The site on this helix-turn-helix protein from Eubacteriales poses a mixed chemical problem. A helix runs out into a glycine-containing turn, so a binder meets exposed backbone alongside leucines, glutamates and lysines, and any polar group it covers needs a partner to replace water.

Target sequence: MDGFGKRVLLLLGEIGYSQREFAKMIGVSEGALSRYLRDEREPKMEVIASMATALNTTTDYLLSGKKDKESFEETYRLVARGTSTMTDEEKTKLIKVLLNNGK

The binder is an antibody Fv, which starts as: VH: EVKLVESGGGLVQPGGSLKLSCAASGITVGDYAMSWVRQTPEKRLEWVAYIYSVLNRKYYPDTVKGRFTISRDNAKNSLYLQMSSLRSEDTAMYYCAREFVPEGSDEKPAVWGAGTTVTVSS VL: DIQMTQSPSSLSASLGGKVTITCKASQDIFDSVAWYQHKPGKGPRLLIQYASTLQPDIPSRFTGSGSGRDYSFSISNLEPEDIAIYYCLQRKPPFTFGGGTQLEIK

A model of the two together, with the target as the first chain:
Amino acid sequence: MDGFGKRVLLLLGEIGYSQREFAKMIGVSEGALSRYLRDEREPKMEVIASMATALNTTTDYLLSGKKDKESFEETYRLVARGTSTMTDEEKTKLIKVLLNNGK
Amino acid sequence: EVKLVESGGGLVQPGGSLKLSCAASGITVGDYAMSWVRQTPEKRLEWVAYIYSVLNRKYYPDTVKGRFTISRDNAKNSLYLQMSSLRSEDTAMYYCAREFVPEGSDEKPAVWGAGTTVTVSS
Amino acid sequence: DIQMTQSPSSLSASLGGKVTITCKASQDIFDSVAWYQHKPGKGPRLLIQYASTLQPDIPSRFTGSGSGRDYSFSISNLEPEDIAIYYCLQRKPPFTFGGGTQLEIK
């Protein structure tokens, strides 16, 4: 778990939560949380999911450090799939919306 | 080593717009939550914008919500504050900041710029 | 929004003395408070985070304490460089500052 505890500590600071408060939110003891954050014990996936929810982030970020580019990639996939069936007029309208920031 | 430099302040009329810039060196703005904070002529500090490190989520107090927008450009390592519908009470010294320090011995320190002045007057 | 009531608004003290500044939150903020020093012509300087955690390179004569809604900040062995405005900041979004305390050395 390379950097897991560090990423959790970063996000805790950003939302202004102490470790004590965070332990209560996710339903673990302060001792267990302290061990997770020092990388002395791996939390189970259920605990990691609770942490991600409480920190308003993803389990992928907590586990691997990959930042969320999901909105771009998800949008790209939807557009690529949808354009295979669009008319040229529909594609032109979509391109104009994308270039004008959704207008 | 770590430095934030604000620019773009000036005199503007009520209802006007202004864009503040914050150039960073020695720190990557995309790796940290970043803030804009202002000091009024009465020496009150007011937080006016916050952008999270991971999800680019943004927070504003009600006093500026809908009028101010924080953003960053990771390629230029810069933070911005777009201000619109400016009012006389927006007159202040504006600071950009990385205002908290995560736990850890290797963390970069908290850092604030020296500020840029915005004056809203007819 | 969480309101921070900072007291006093100004202080005057002698060199080598001790001063204490308080902040009271309108609700429990679970130690999510920072203390800042601000001097003219410079950006604010973070002194203390999480109520009591002294930042690197800040002298140990600066201390913070408290819990719940009630927080205190003290400077002992006052030096001329300590003349500044001091602020508390609660860090539950949306963040709010106390009203500030002007410290003067007489």

The structures here are computed, and each outcome reflects a prediction about the interface, with no affinity measured. HC and LC mark the binder's heavy and light chains, each numbered sequentially. Every mutant is compared with the parent sequence, meaning the best design so far.

## LC position 91, R to Y

The mutant with R to Y at LC position 91 is predicted to bind far worse than the parent sequence. In CDR-L3, the arginine hydrogen bonds to the backbone of target G13. With tyrosine, the complex cannot be modelled reliably, perhaps because a rigid ring cannot place a donor where the flexible arginine does.

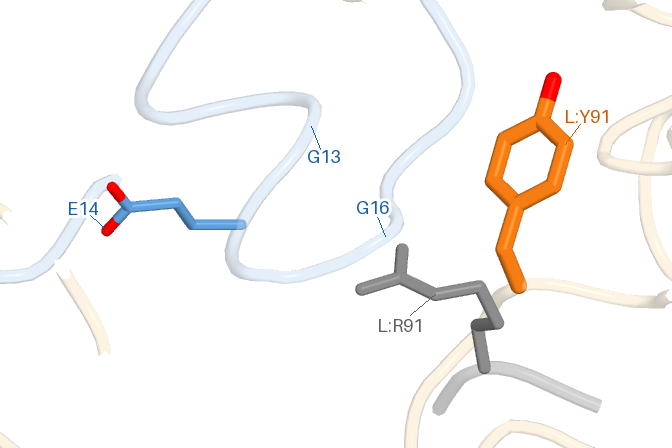
R to Y at LC position 91 beside target G13, E14 and G16, with the old side chain gray, the new one orange and target residues blue. Dashes in these pictures mark polar contacts in a single prediction; the description keeps to bonds found in a majority of the models.

## HC position 100, F to V

Changing F to V at HC position 100 would be expected to compromise binding severely. This CDR-H3 phenylalanine lies against target G13, where the absence of a side chain lets a ring approach the helix closely. Valine yields no dependable binding geometry and is probably too short to cover that surface.

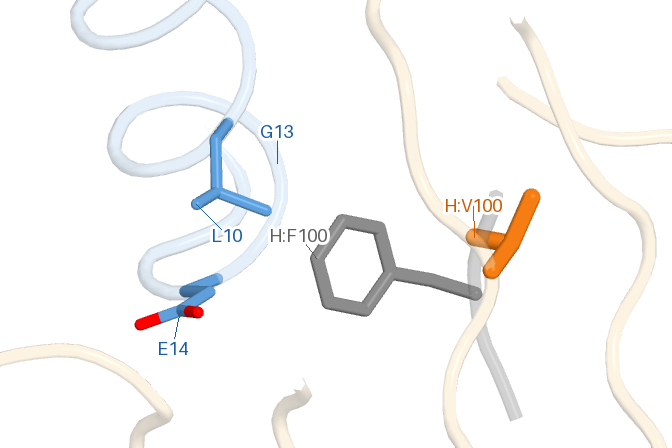
F to V at HC position 100, overlaid on the parent pose near target L10, G13 and E14.

## HC position 100, F to L

With F to L at HC position 100, the modelled binder falls far short of the parent sequence. Leucine is larger than valine and still hydrophobic, yet the docking is again uncertain. The contact with target G13 may need a flat aromatic face, and HC F100 stays.

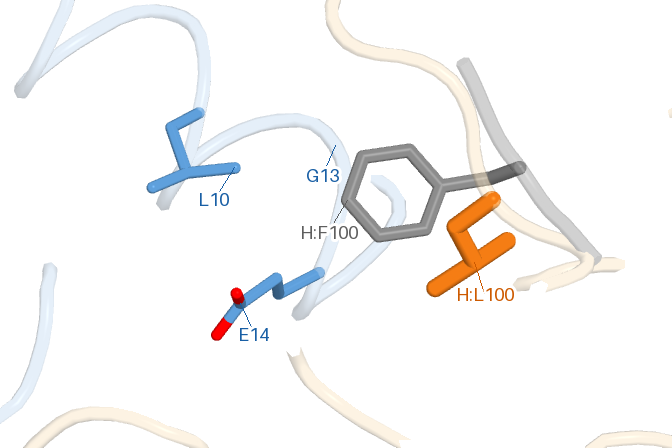
F to L at HC position 100, overlaid on the parent pose near target L10, G13 and E14.

## HC position 50, Y to V

In the prediction, Y to V at HC position 50 compromises binding. The CDR-H2 tyrosine rests against target E14 and hydrogen bonds to its backbone, whereas valine makes no consistent contact.

Elsewhere, HC E103 gains a bond to the backbone of target Q19, and LC Y50 meets target G16. These apparently fail to offset the losses, which extend to HC Y52 against target I15, the HC E107 salt bridge to target K6, and the LC R91 bond to target G13.

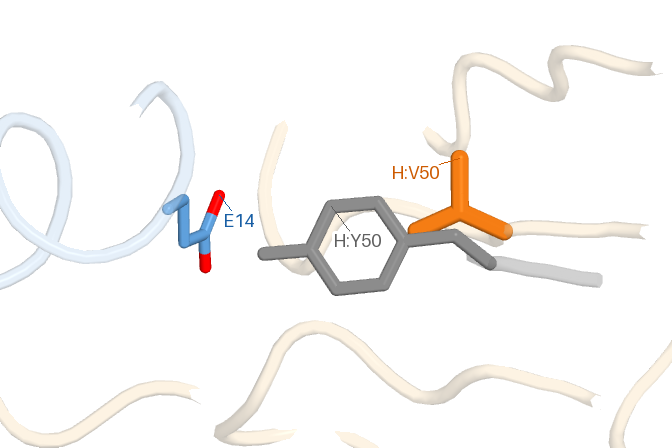
Y to V at HC position 50, beside target E14.

## LC position 91, R to N

Computed binding moves sharply downward after R to N at LC position 91. Asparagine can donate hydrogen bonds, but it probably cannot reach the backbone of target G13 as arginine does. No trustworthy structure emerges to confirm this.

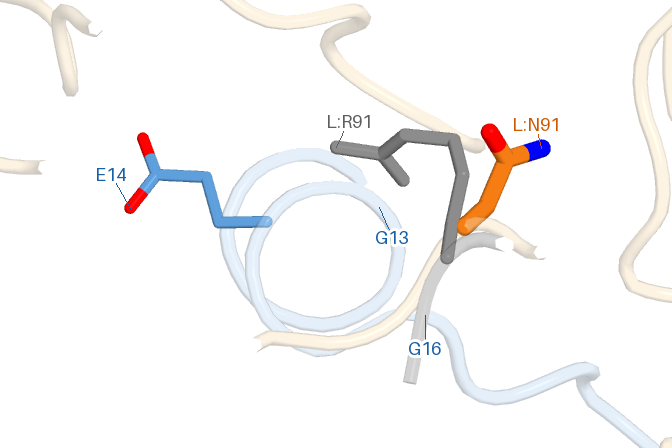
R to N at LC position 91, overlaid on the parent pose near target G13, E14 and G16.

## LC position 91, R to Q

There is reason to expect that R to Q at LC position 91 makes binding much weaker. Glutamine reaches further than asparagine, but the binder's placement remains unresolved. A neutral amide seems a poor stand-in for arginine's charged group at target G13.

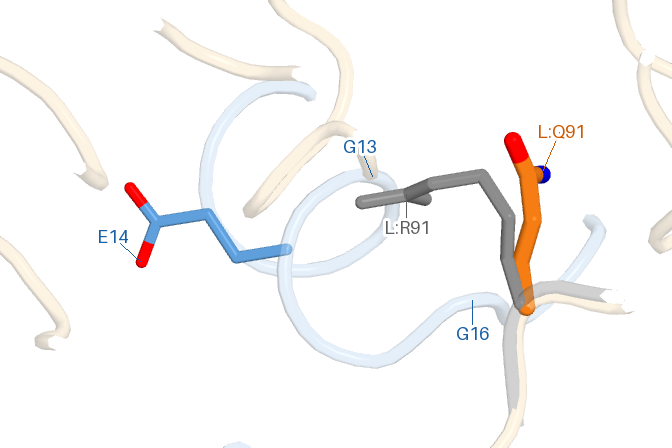
R to Q at LC position 91, overlaid on the parent pose near target G13, E14 and G16.

## LC position 92, K to T

The mutant with K to T at LC position 92 is predicted to bind far worse. The CDR-L3 lysine forms a salt bridge with target E21, which a short, neutral threonine cannot reproduce. That loss may be why the mutant finds no convincing fit.

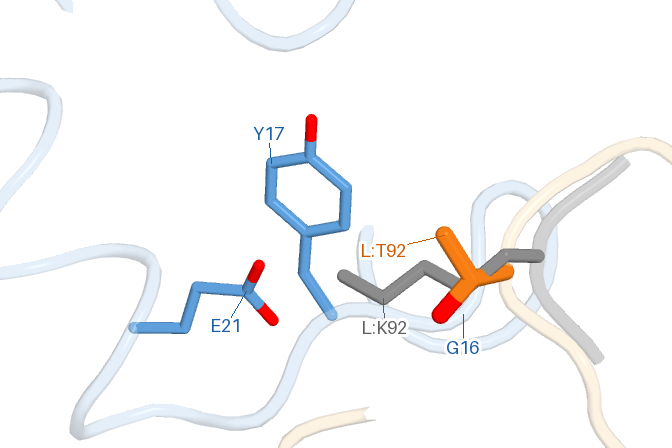
K to T at LC position 92, overlaid on the parent pose near target G16, Y17 and E21.

## HC position 55, L to R

Changing L to R at HC position 55 would be expected to improve binding. In CDR-H2, the leucine sits against target N56 and D68, polar company for a hydrocarbon. Arginine hydrogen bonds to target N56 and lies along it and T57, with a backbone hydrogen bond to target E70 as well.

A long polar side chain seems to suit this loop, even though HC D31 loses its salt bridge to target K67. This mutant becomes the parent sequence.

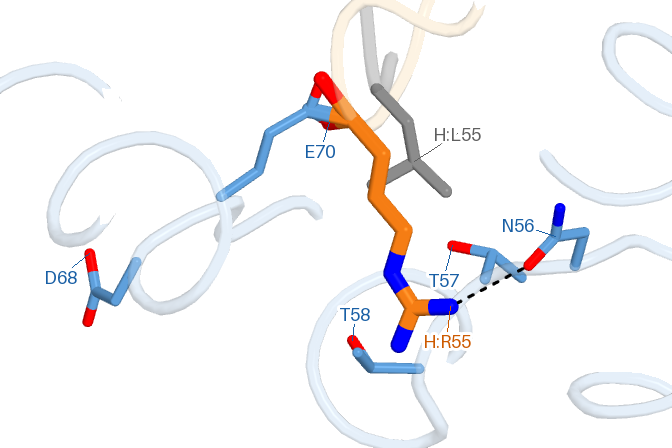
L to R at HC position 55, among target N56, T57, T58, D68 and E70.

## HC position 53, S to V

With S to V at HC position 53, the modelled binder badly underperforms the new parent sequence. This CDR-H2 serine hydrogen bonds to target E14 and also makes backbone hydrogen bonds to target E14 and K67. Valine cannot be placed with confidence, plausibly because it removes the hydroxyl and crowds a tight polar spot.

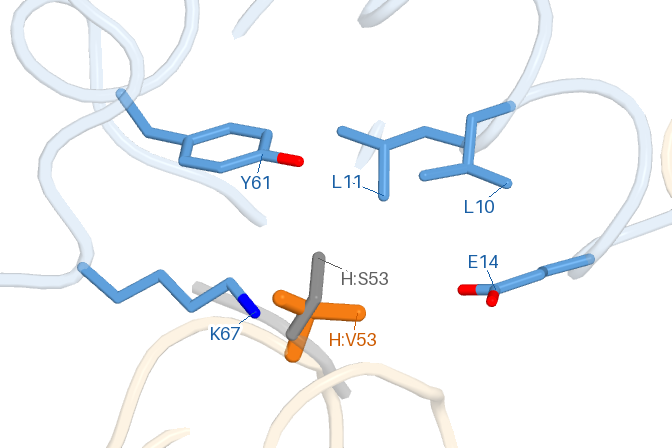
S to V at HC position 53, among target L10, L11, E14, Y61 and K67.

## LC position 92, K to R

In the prediction, K to R at LC position 92 impairs binding. Arginine keeps the salt bridge to target E21 and leans on target Y17, but lacks lysine's hydrogen bond to the backbone of target G16. The setback is smaller than with threonine, suggesting that charge matters and that lysine's shape adds something further.

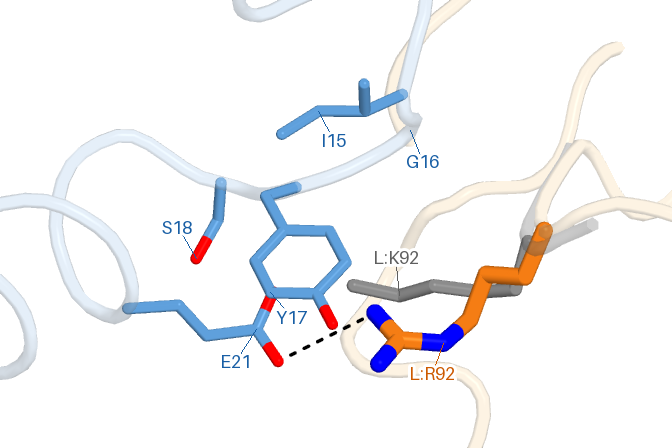
K to R at LC position 92, near target G16, Y17 and E21.

## LC position 95, F to Y

Computed binding moves downward after F to Y at LC position 95. The CDR-L3 phenylalanine only grazes target E14. Tyrosine hydrogen bonds to that residue's backbone, while HC Y50 loses its own bond there. The tyrosines may be competing for the same partner, so the new bond comes at the cost of an existing one.

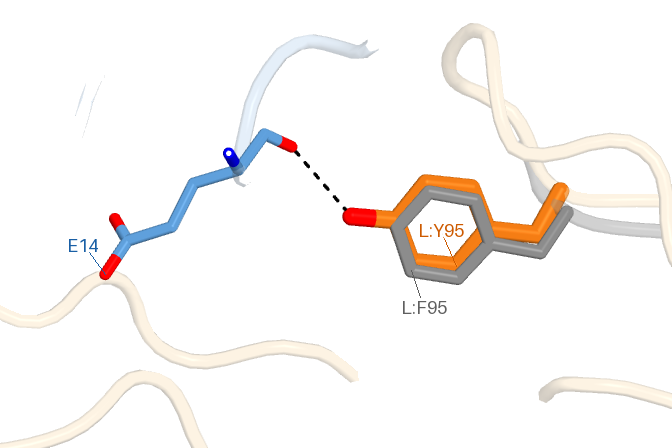
F to Y at LC position 95, beside target E14.

## LC position 91, R to V

There is reason to expect that R to V at LC position 91 makes binding much weaker. Valine's side chain has no donor for the backbone of target G13, and the predicted complex is unreliable. Aromatic, amide and aliphatic replacements all fare poorly, which points to arginine's combination of reach and charge.

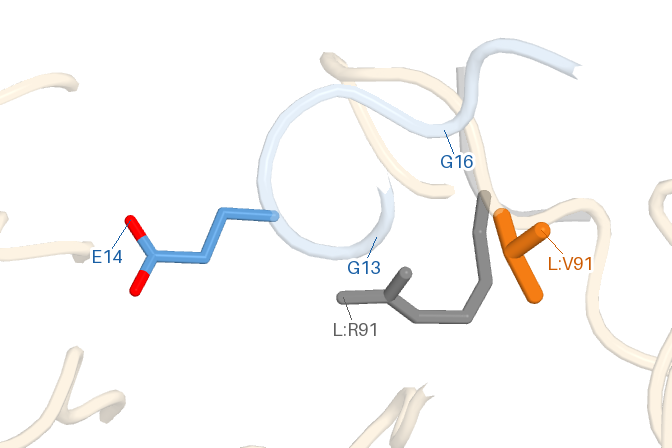
R to V at LC position 91, overlaid on the parent pose near target G13, E14 and G16.

## HC position 57, R to H

The mutant with R to H at HC position 57 is predicted to bind worse. This CDR-H2 arginine rests on target N56, and histidine hydrogen bonds to it instead. However, HC R55 loses its bond to target N56, possibly through competition, and HC E103 loses its bond to target Q19.

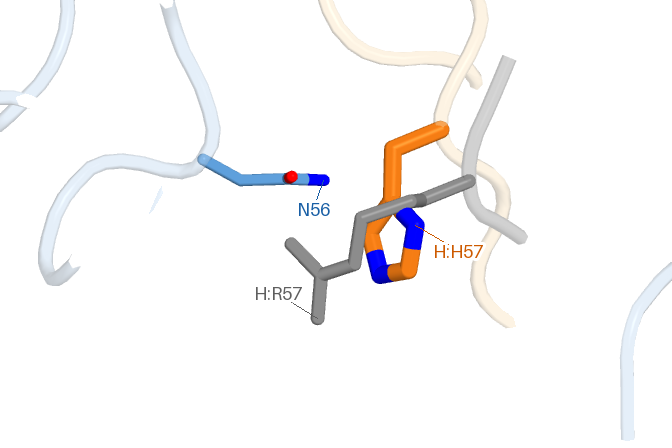
R to H at HC position 57, beside target N56.

## HC position 103, E to L

Changing E to L at HC position 103 would be expected to compromise binding severely. The glutamate hydrogen bonds to target Q19, whereas leucine settles against target K6 and L10. Its CDR-H3 neighbours, HC F100 and P102, lose their packing against target G13 and L10 respectively, and HC R55 leaves target T57. The new hydrophobic contact may pull the loop out of position.

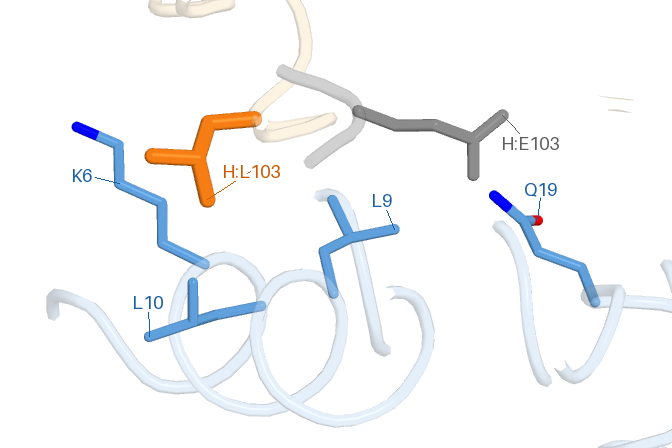
E to L at HC position 103, among target K6, L9, L10 and Q19.

## HC position 57, R to N

With R to N at HC position 57, the modelled binder underperforms the parent sequence. The shorter asparagine only brushes target N56, where arginine packs. HC D31 regains its salt bridge to target K67, so the contacts do not fully explain the decline.

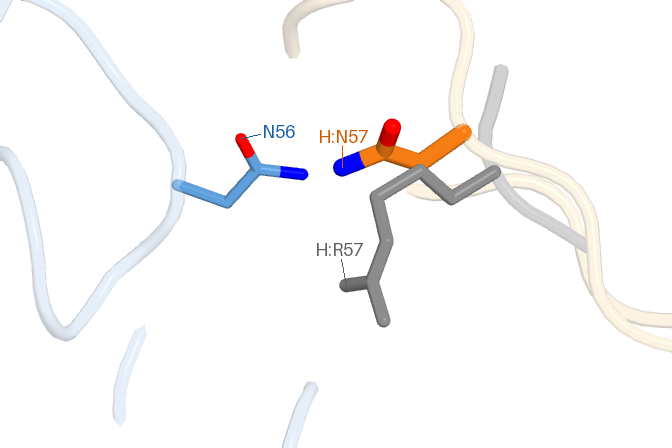
R to N at HC position 57, beside target N56.

## HC position 50, Y to L

In the prediction, Y to L at HC position 50 greatly impairs binding. Leucine has neither the ring that covers target E14 nor a hydroxyl for its backbone, and no well-defined complex results. Valine lacks both too, and the contacts do not show why leucine fares so poorly.

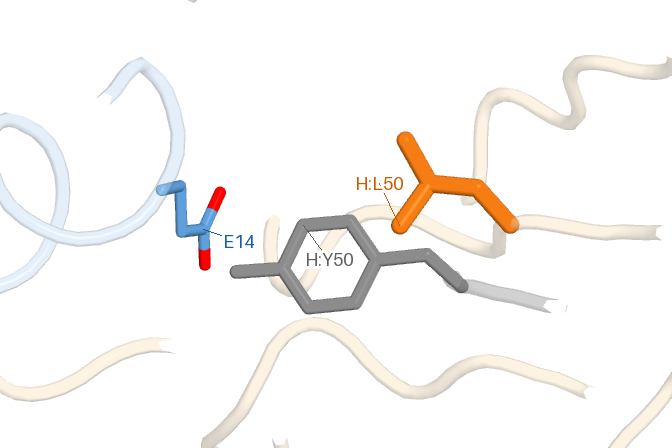
Y to L at HC position 50, beside target E14.

## HC position 52, Y to R

Computed binding moves upward after Y to R at HC position 52. The CDR-H2 tyrosine simply lies against target E14. Arginine forms a salt bridge with it, packs against target I15 and hydrogen bonds to the backbone of target L55, so the gain plausibly comes from matching charge and longer reach.

LC S32 also settles against target G16 and LC Y50 bonds to the backbone of target Y17, while HC R57 comes away from target N56. The substitution is kept.

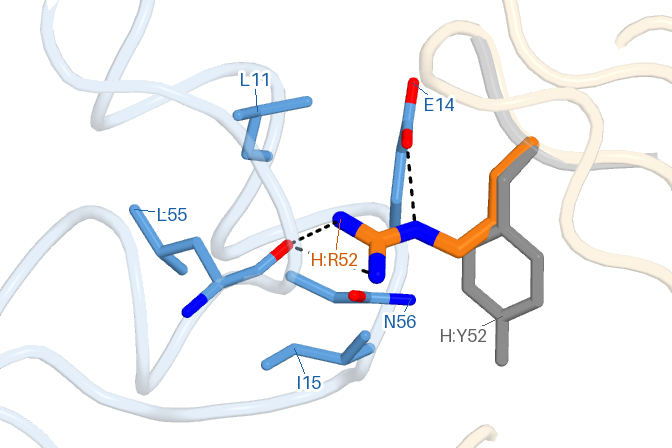
Y to R at HC position 52, among target L11, E14, I15, L55 and N56.

## What the target asks of a binder

The best design combines L to R at HC position 55 with Y to R at HC position 52. It is predicted to bind far better than the starting design, with moderate confidence in the modelled interface.

Final sequence: VH: EVKLVESGGGLVQPGGSLKLSCAASGITVGDYAMSWVRQTPEKRLEWVAYIRSVRNRKYYPDTVKGRFTISRDNAKNSLYLQMSSLRSEDTAMYYCAREFVPEGSDEKPAVWGAGTTVTVSS VL: DIQMTQSPSSLSASLGGKVTITCKASQDIFDSVAWYQHKPGKGPRLLIQYASTLQPDIPSRFTGSGSGRDYSFSISNLEPEDIAIYYCLQRKPPFTFGGGTQLEIK

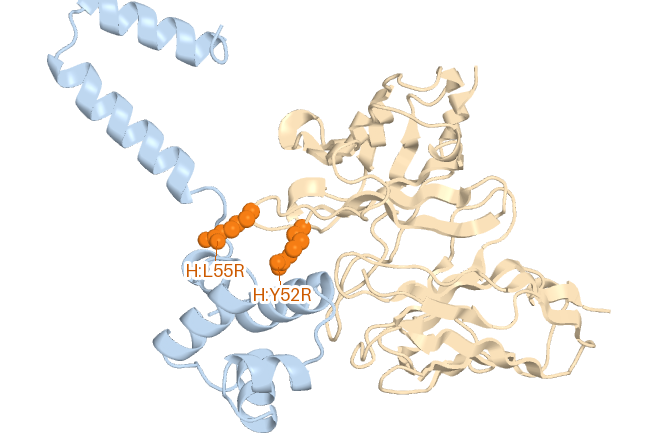
The final complex, with the target pale blue, the binder pale orange and the side chains that differ from the start as orange spheres.

The predictions favor surrounding target E14 with complementary partners: arginine at HC 52 for its charge, a small serine at HC 53 for hydrogen bonding, and tyrosine at HC 50 for its backbone. At target G13, they favor a phenylalanine ring at HC 100 and arginine at LC 91. Lysine at LC 92 serves both target E21 and the backbone of target G16, while arginine at HC 55 suits the polar loop around target N56. HC V54 and P102 cover target L11 and L10 respectively, though no mutant tests them.

The predictions disfavor aliphatic replacements for the polar and aromatic residues around target G13 and E14, as well as leucine at HC 103. They also disfavor shortening HC R57, which is tested only while HC 52 is tyrosine. An added hydrogen bond deserves caution when a neighbour already serves that target residue, as with tyrosine at LC 95 and histidine at HC 57.